Scientist: Which surface does the antibody Fv cover on this multi-ubiquitin domain-containing protein from Sulfurimonadaceae?

The target: MSQDHVKGHLDDAPGQNKEYSIVINGVQVVVDQHKLCYKDILQLQNLPYDANNPYIVKYDRGHGNAEGSMDPSDCIPIKDGMVFNVTPTNKS

The starting binder: VH: EVQLVESGGGLVQPGGSLRLSCAASGFTLSSFSMHWVRQAPGKGLEWVAYILVSGGSISYADSVKGRFTISADTSKNTAYLQMNSLRAEDTAVYYCARAVIRISLSDPFRPGKDFDYWGQGTLVTVSS VL: DIQMTQSPSSLSASVGDRVTITCRASQSFYSDVAWYQQKPGKAPKLLIYSTSKLQSGVPSRFSGSRSGTDFTLTISSLQPEDFATYYCQQYYPNLWTFGQGTKVEIK

Predicted structure:
């Protein structure tokens, strides 16, 4: 990896995967990816990902104090201290 | 700075009770799995119990089920171990420890649950 | 339940020696182990997590590996501060089990 500066990612040093400490439904989890997709959040909660996607995924404390919801196709960059809340879609 | 400080150990007669405390600082206790691990004099480590407040889960080792109760007070950031019906074999240093939940999405079925911070321990002696 | 059997239970070694400690699981399982160092009168200290990953602040002379049901902690060149008792730990599925410990002593 001789080129690397295209992304502006200063912690891409060889030989080390960066870990991120995040909170999902009140539980702290350490992950080793800088970006998480909707399906990854469900997988971290042992929830199925299927065409109906019955879960609402919300986040807070993202980059620039970003907050919002994730559509099933969304992926977002993460940082230490980011918070996710996963809840079922309300049908009742 | 993450710290765990145990207290409440002492000398007690068989059949007696003690309550241990684990005061946590530098992190929100309810977001982590909090554990008690004991070590009898000159012996190895034995897991006792855990609580994960935000996950709503508690579990005990078979050797203590029905006699020990783990709990937490989130307003005090403190975990507790209530020990009843104490026996001589419960004599040990009791450590409080925090477990880290680690998940790699390349292998999500193998979560890490190692203990990254431990307290100094508190001695419980059960003797007549 | 998975039992973890450490070997040897104790060993004597000199500064500079290569030391290997093995922890064997009683059955095949789909999980990792952690390794801890404990000095007399002190709490255990995490050395290795996820079988082979080095905890922050732990010297690179420590390493961990796995072959089947055998998990190995290696100290490539023993230092005076490494004389201690070492424990392996497994946590599958949600039951924390320690090996019996290996005491490393000065020869």
């Amino acid at each position: 990896m001789s080129q690397d500066h295209v992304k502006g990612h200063l912690d891409d040093a060889p030989g080390q995967n960066k870990e991120y400490s995040i909170v999902i439904n009140g539980v702290q989890v350490v992950v080793d990816q800088h970006k998480l997709c909707y399906k990854d959040i469900l997988q971290l909660q042992n929830l199925p990902y299927d065409a109906n996607n019955p879960y609402i995924v919300k986040y807070d404390r993202g980059h620039g104090n970003a907050e919002g919801s994730m559509d099933p196709s969304d992926c977002i960059p993460i940082k230490d201290g980011m918070v996710f809340n996963v809840t079922p879609t309300n049908k009742s | 700075e993450v710290q765990l400080v145990e207290s409440g150990g002492g000398l007690v007669q068989p059949g007696g009770s003690l309550r241990l405390s684990c005061a946590a600082s530098g992190f929100t206790l309810s977001s982590f799995s909090m554990h008690w691990v004991r070590q009898a004099p000159g012996k190895g480590l034995e897991w006792v119990a855990y609580i994960l407040v935000s996950g709503g889960s508690i579990s005990y080792a078979d050797s203590v089920k029905g006699r020990f109760t783990i709990s937490a007070d989130t307003s005090k950031n403190t975990a507790y171990l209530q020990m009843n019906s104490l026996r001589a074999e419960d004599t040990a240093v009791y450590y409080c420890a925090r477990a880290v939940i680690r998940i790699s999405l390349s292998d999500p079925f193998r979560p890490g649950k190692d203990f990254d911070y431990w307290g100094q321990g508190t001695l419980v002696t059960v003797s007549s | 339940d998975i039992q973890m059997t450490q070997s040897p239970s104790s060993l004597s070694a000199s500064v500079g020696d290569r030391v290997t400690i093995t922890c064997r699981a009683s059955q095949s399982f789909y999980s990792d182990v952690a390794w801890y160092q404990q000095k007399p009168g002190k709490a255990p200290k995490l050395l290795i997590y996820s079988t082979s990953k080095l905890q922050s602040g732990v010297p690179s002379r420590f390493s961990g590996s796995r072959s089947g049901t055998d998990f190995t902690l290696t100290i490539s060149s023993l230092q005076p501060e490494d004389f201690a008792t070492y424990y392996c730990q497994q946590y599958y599925p949600n039951l924390w089990t320690f090996g019996q410990g290996t005491k490393v002593e000065i020869k």

Colleague: It covers the strand from V27 to V31, loop residues E19, G26, D32 and Q33, and a helix bearing D40, Q43 and L44. Binder residues take H: or L: for the heavy or light chain, target residues have no prefix, and numbering is sequential along each chain. All structures and mutation effects here are computed, not measured.

Scientist: Take H:I101->L, H:S104->N and H:P108->L in CDR-H3. The original residues pair backbones with V30, hydrogen-bond to D32 and rest on Q43, respectively. Is this variant better, worse or tied with its parent, the best design so far?

Colleague: Worse, by prediction. The leucines keep their contacts, but H:N104 only grazes D32, so that lost hydrogen bond is a plausible cause.

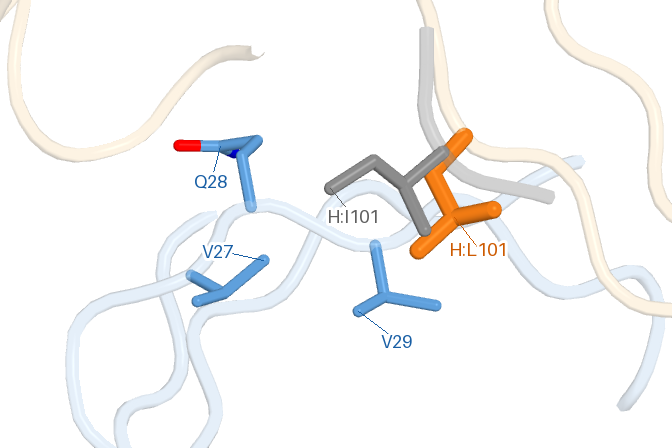
H:I101->L near V27, Q28 and V29, with the old side chain gray, the new one orange and target residues blue. In every panel, a dashed line is a polar contact in that particular model; only those that persist from model to model count as bonds in the text.

Scientist: H:L52 touches V27, H:L105 lies against Q33, D40 and L44, and L:Y49 hydrogen-bonds to E19. Are H:L52->I, H:L105->H and L:Y49->H tolerated together?

Colleague: No, predicted affinity falls sharply. H:I52 still meets V27, but H:H105 leaves the helix and bonds to D32, while L:H49 hardly reaches E19. Either loss could matter.

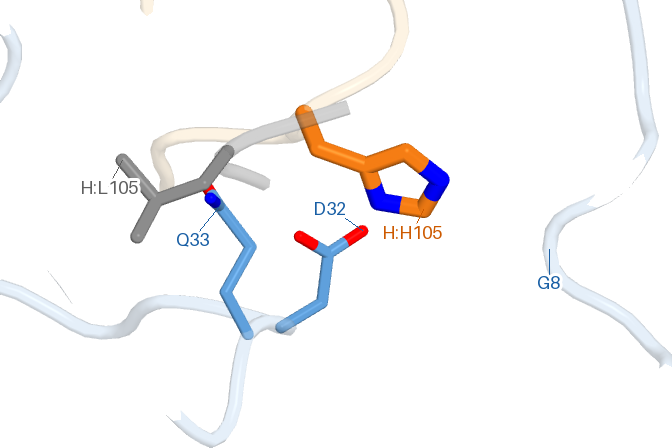
H:L105->H near G8, D32 and Q33, with the old binder laid onto the new pose.

Scientist: What happens with H:S30->L, where serine grazes G26, plus H:L105->R, replacing that leucine on the helix?

Colleague: Binding probably deteriorates. H:L30 adds no contact, and the pose shifts, with H:R105 forming a salt bridge to D12. That apparently fails to repay the loss of its helix contacts and of H:S54's bond to G26.

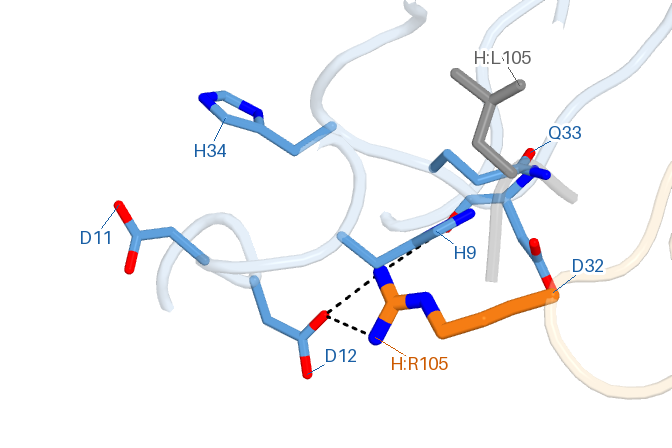
H:L105->R near H9, D12, D32 and Q33, with the old binder laid onto the new pose.

Scientist: Try H:F32->Y, H:S104->N and L:Y49->L, whose current partners are Q28, D32 and E19. Is binding more or less avid?

Colleague: Less avid, in the prediction. H:Y32 stays on Q28, but H:N104 touches D32 without bonding, and L:L49 loses E19. Two carboxylates each lose a hydroxyl partner, which may explain it.

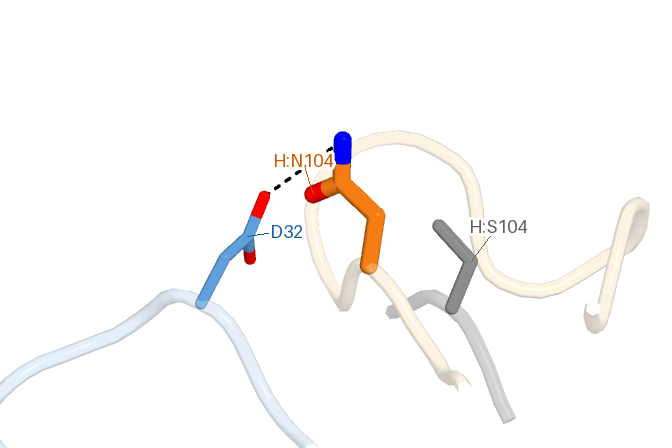
H:S104->N beside D32.

Scientist: H:S31 bonds to the backbones of G26 and Q28, H:V100 sits on V30, and H:L105 meets the helix. How do you rate H:S31->V, H:V100->E and H:L105->F?

Colleague: Predicted to be far worse, with no reliable placement on the target. Valine lacks serine's hydroxyl and glutamate puts a charge by nonpolar V30, but those are only chemical guesses.

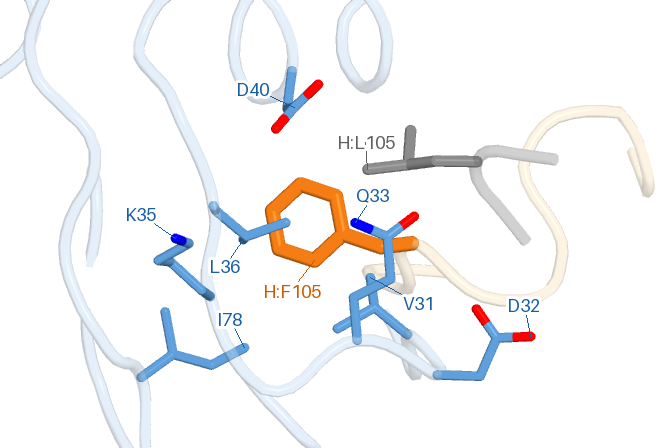
H:L105->F near V31, Q33, L36 and D40, with the variant laid onto the parent's pose.

Scientist: Does affinity survive H:G55->S, H:I103->L and H:L105->F? The glycine skims V27, the isoleucine contacts V29, V30 and L44, and the leucine contacts Q33, D40 and L44.

Colleague: Some is predicted to be lost. H:F105 reaches V31 and L36 but leaves L44, H:L103 drops V29, and H:S55 finds no steady partner. H:S54 also releases G26, so the cost may be spread around.

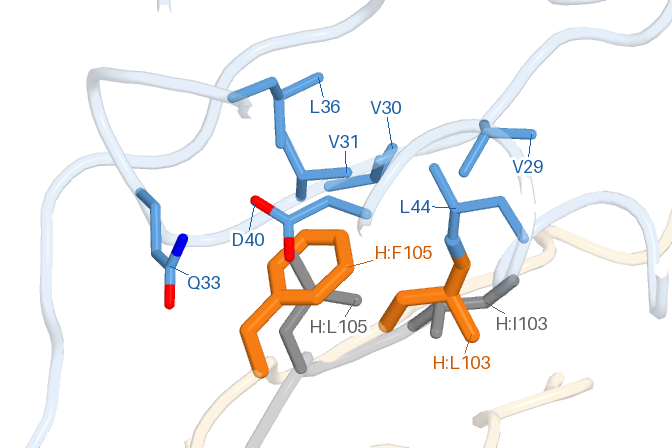
H:L105->F and H:I103->L near V29, V31, L36, D40 and L44.

Scientist: Neither L:S31 nor L:L95 steadily touches the target. What do L:S31->T and L:L95->T do?

Colleague: Binding probably stays level. Both threonines also lack steady contacts, which would account for that. The parent stays.

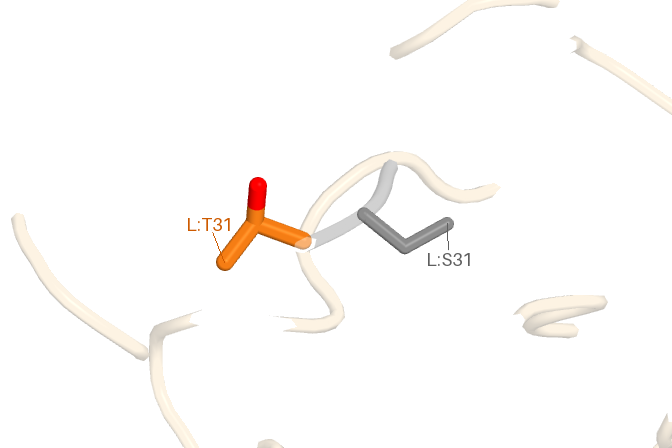
L:S31->T, with no target residue close enough to draw.

Scientist: Would H:S104->H and H:P108->E, replacing the partners of D32 and Q43, bind more or less avidly?

Colleague: Much less avidly, the prediction says. H:H104 still bonds to D32, so that bond alone is not enough, and H:E108 loses Q43. Histidine's bulk or an added negative charge near this acidic surface could be responsible.

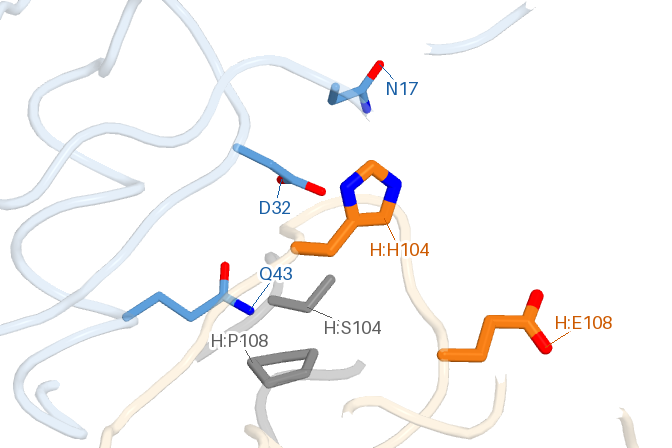
H:S104->H and H:P108->E near N17, D32 and Q43.

Scientist: Next are H:F32->M on Q28, H:G55->F at the edge of V27, and H:L105->R on the helix. Better, worse or tied?

Colleague: A predicted tie, so the parent remains. The pose shifts, H:M32 keeps Q28, and H:R105 holds only Q33. H:F55 spreads over N25, V27, L44 and Q45, perhaps offsetting the lost leucine contacts and two lost bonds to G26.

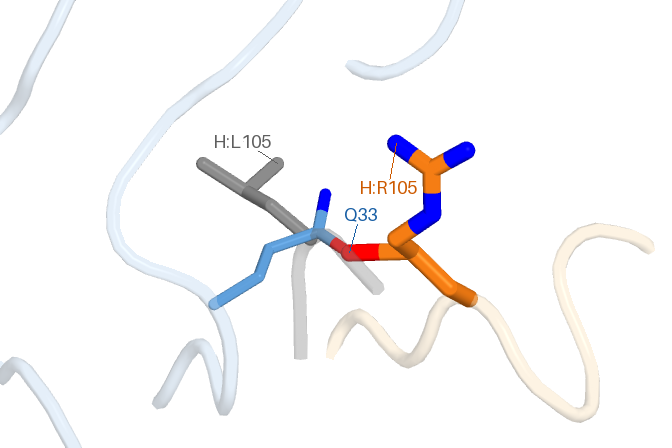
H:L105->R beside Q33, with the old binder laid onto the new pose.

Scientist: Are H:S31->N, L:D32->W and L:N94->D tolerated? The serine bonds to G26 and Q28, while the other two have no steady contact.

Colleague: Yes, and predicted affinity even improves, making this the new parent. H:N31 keeps both bonds and also nestles against G26, and L:K53 gains a salt bridge to E19. Both may help. Neither new light-chain residue steadily touches the target, and no mutation can be credited alone.

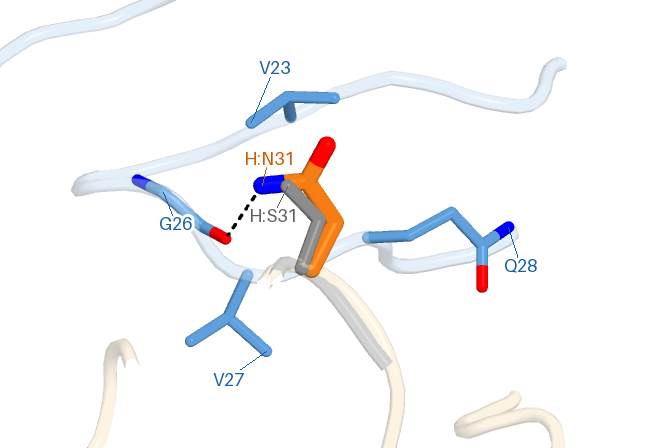
H:S31->N near V23, G26, V27 and Q28, with the old binder laid onto the new pose.

Scientist: On that parent, what follows from H:I103->D, H:S104->R and L:S52->Y? H:I103 lies on V29 and L44, H:S104 bonds to D32, and L:S52 has no steady partner.

Colleague: Binding probably deteriorates greatly, and no dependable pose emerges. I suspect aspartate, since burying a charge against valine and leucine is costly.

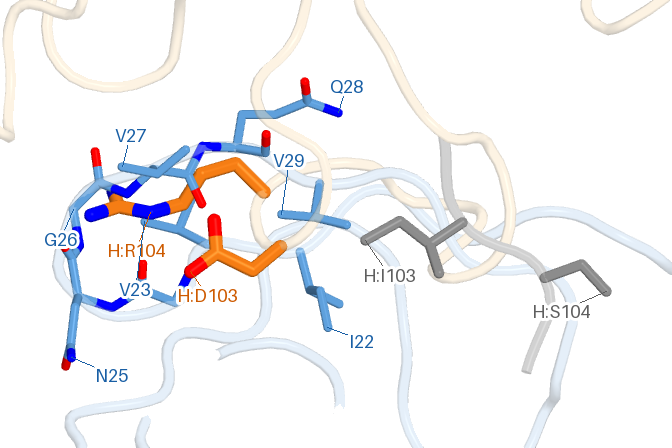
H:I103->D and H:S104->R with target residues I22 to V29, the variant laid onto the parent's pose.

Scientist: How avid is a variant with H:I101->F, H:I103->E and H:D107->H? Both isoleucines pair backbones with V30, and the aspartate makes no lasting contact.

Colleague: Far less avid than the parent, by prediction, again without a trustworthy pose. A second acid at H:103 fits the same explanation, though the other mutations may contribute.

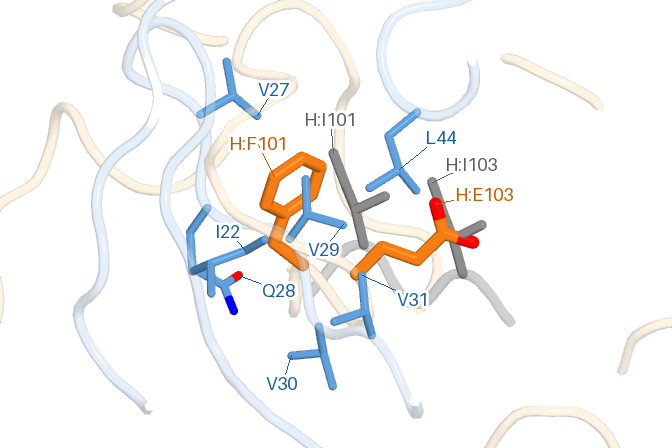
H:I103->E and H:I101->F near V29, V30, V31 and L44, with the variant laid onto the parent's pose.

Scientist: How would you rate H:S104->N, at the bond to D32, with L:W32->N, where tryptophan has no steady contact?

Colleague: Worse in the model. L:N32 has no steady contact either, and H:N104 touches D32 without bonding. All three variants with that asparagine lose the bond and fare worse, which points toward serine, although it never changes alone.

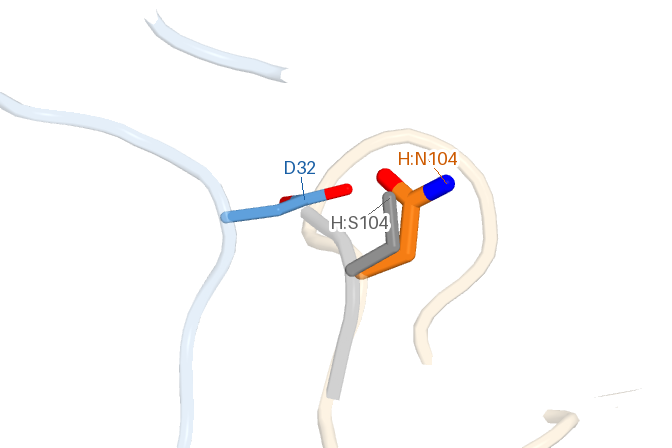
H:S104->N next to D32.

Scientist: H:A99 has no steady target contact, and H:P108 rests on Q43. Are H:A99->G and H:P108->G tolerated?

Colleague: Yes, predicted affinity rises, and this becomes the parent. Neither glycine holds the target, but the pose shifts: H:L105 gains V31, and the backbones of H:L105 and H:S106 bond to D32. H:V100 leaves V30, H:I103 leaves V29, and H:R102 loses its salt bridge to E19. Added flexibility may let the loop settle around D32.

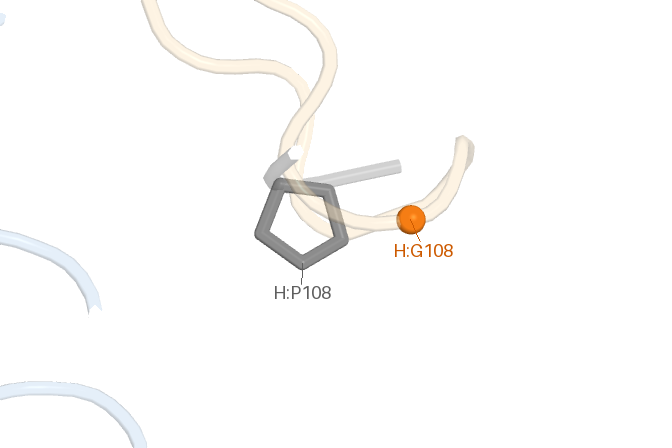
H:P108->G, with the old binder laid onto the new pose and no target residue close enough to draw.

Scientist: What happens with H:S30->T and H:L105->F? The serine grazes G26, and the leucine now covers V31, Q33 and D40, its backbone bonding to D32.

Colleague: Binding probably weakens. H:T30 still only grazes G26, while H:F105 keeps the leucine's contacts and adds L36 and L44. However, H:F109 loses D40 and H:S54 loses its bond to G26, so the larger ring may unsettle the wider fit.

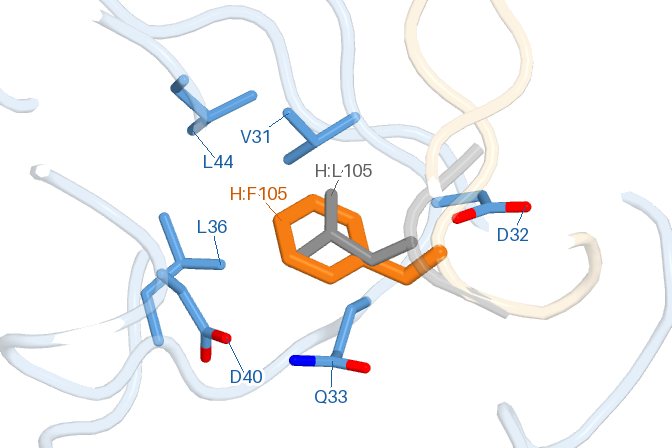
H:L105->F among V31, D32, Q33, L36, D40 and L44.

Scientist: Which design comes out best overall?

Colleague: The one carrying H:S31->N, H:A99->G, H:P108->G, L:D32->W and L:N94->D. It is predicted to bind far better than the start, with a confidently modelled interface.

Its sequence: VH: EVQLVESGGGLVQPGGSLRLSCAASGFTLSNFSMHWVRQAPGKGLEWVAYILVSGGSISYADSVKGRFTISADTSKNTAYLQMNSLRAEDTAVYYCARGVIRISLSDGFRPGKDFDYWGQGTLVTVSS VL: DIQMTQSPSSLSASVGDRVTITCRASQSFYSWVAWYQQKPGKAPKLLIYSTSKLQSGVPSRFSGSRSGTDFTLTISSLQPEDFATYYCQQYYPDLWTFGQGTKVEIK

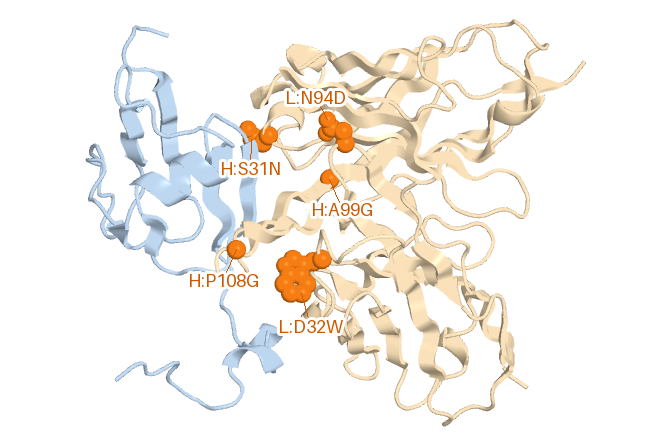
The final complex, with the target pale blue, the binder pale orange and side chains that differ from the start as orange spheres.

Scientist: So what does this target want from a binder?

Colleague: The predictions favor backbone pairing along its strand, with H:N31 at Q28 and H:I101 and H:I103 at V30. Nonpolar side chains cover the strand and helix: H:F32 on Q28, H:L52 on V27, H:I101 on V29, H:I103 on L44, H:L105 on V31 and D40, and H:F109 along the helix. Polar partners hold the edges: H:N31 and H:S54 at G26, the small hydroxyls of H:S104 and H:S106 at D32, and L:Y49 and L:K53 at E19. The glycines at H:99 and H:108 are favored as a pair.

Since the mutations come in groups, the warnings are inferences. The predictions argue against acids at H:103, and perhaps at H:100 and H:108, against larger residues at H:104, and against replacing L:Y49. Aromatic or charged substitutes for H:L105 appear in no improved variant, even when they touch more of the target.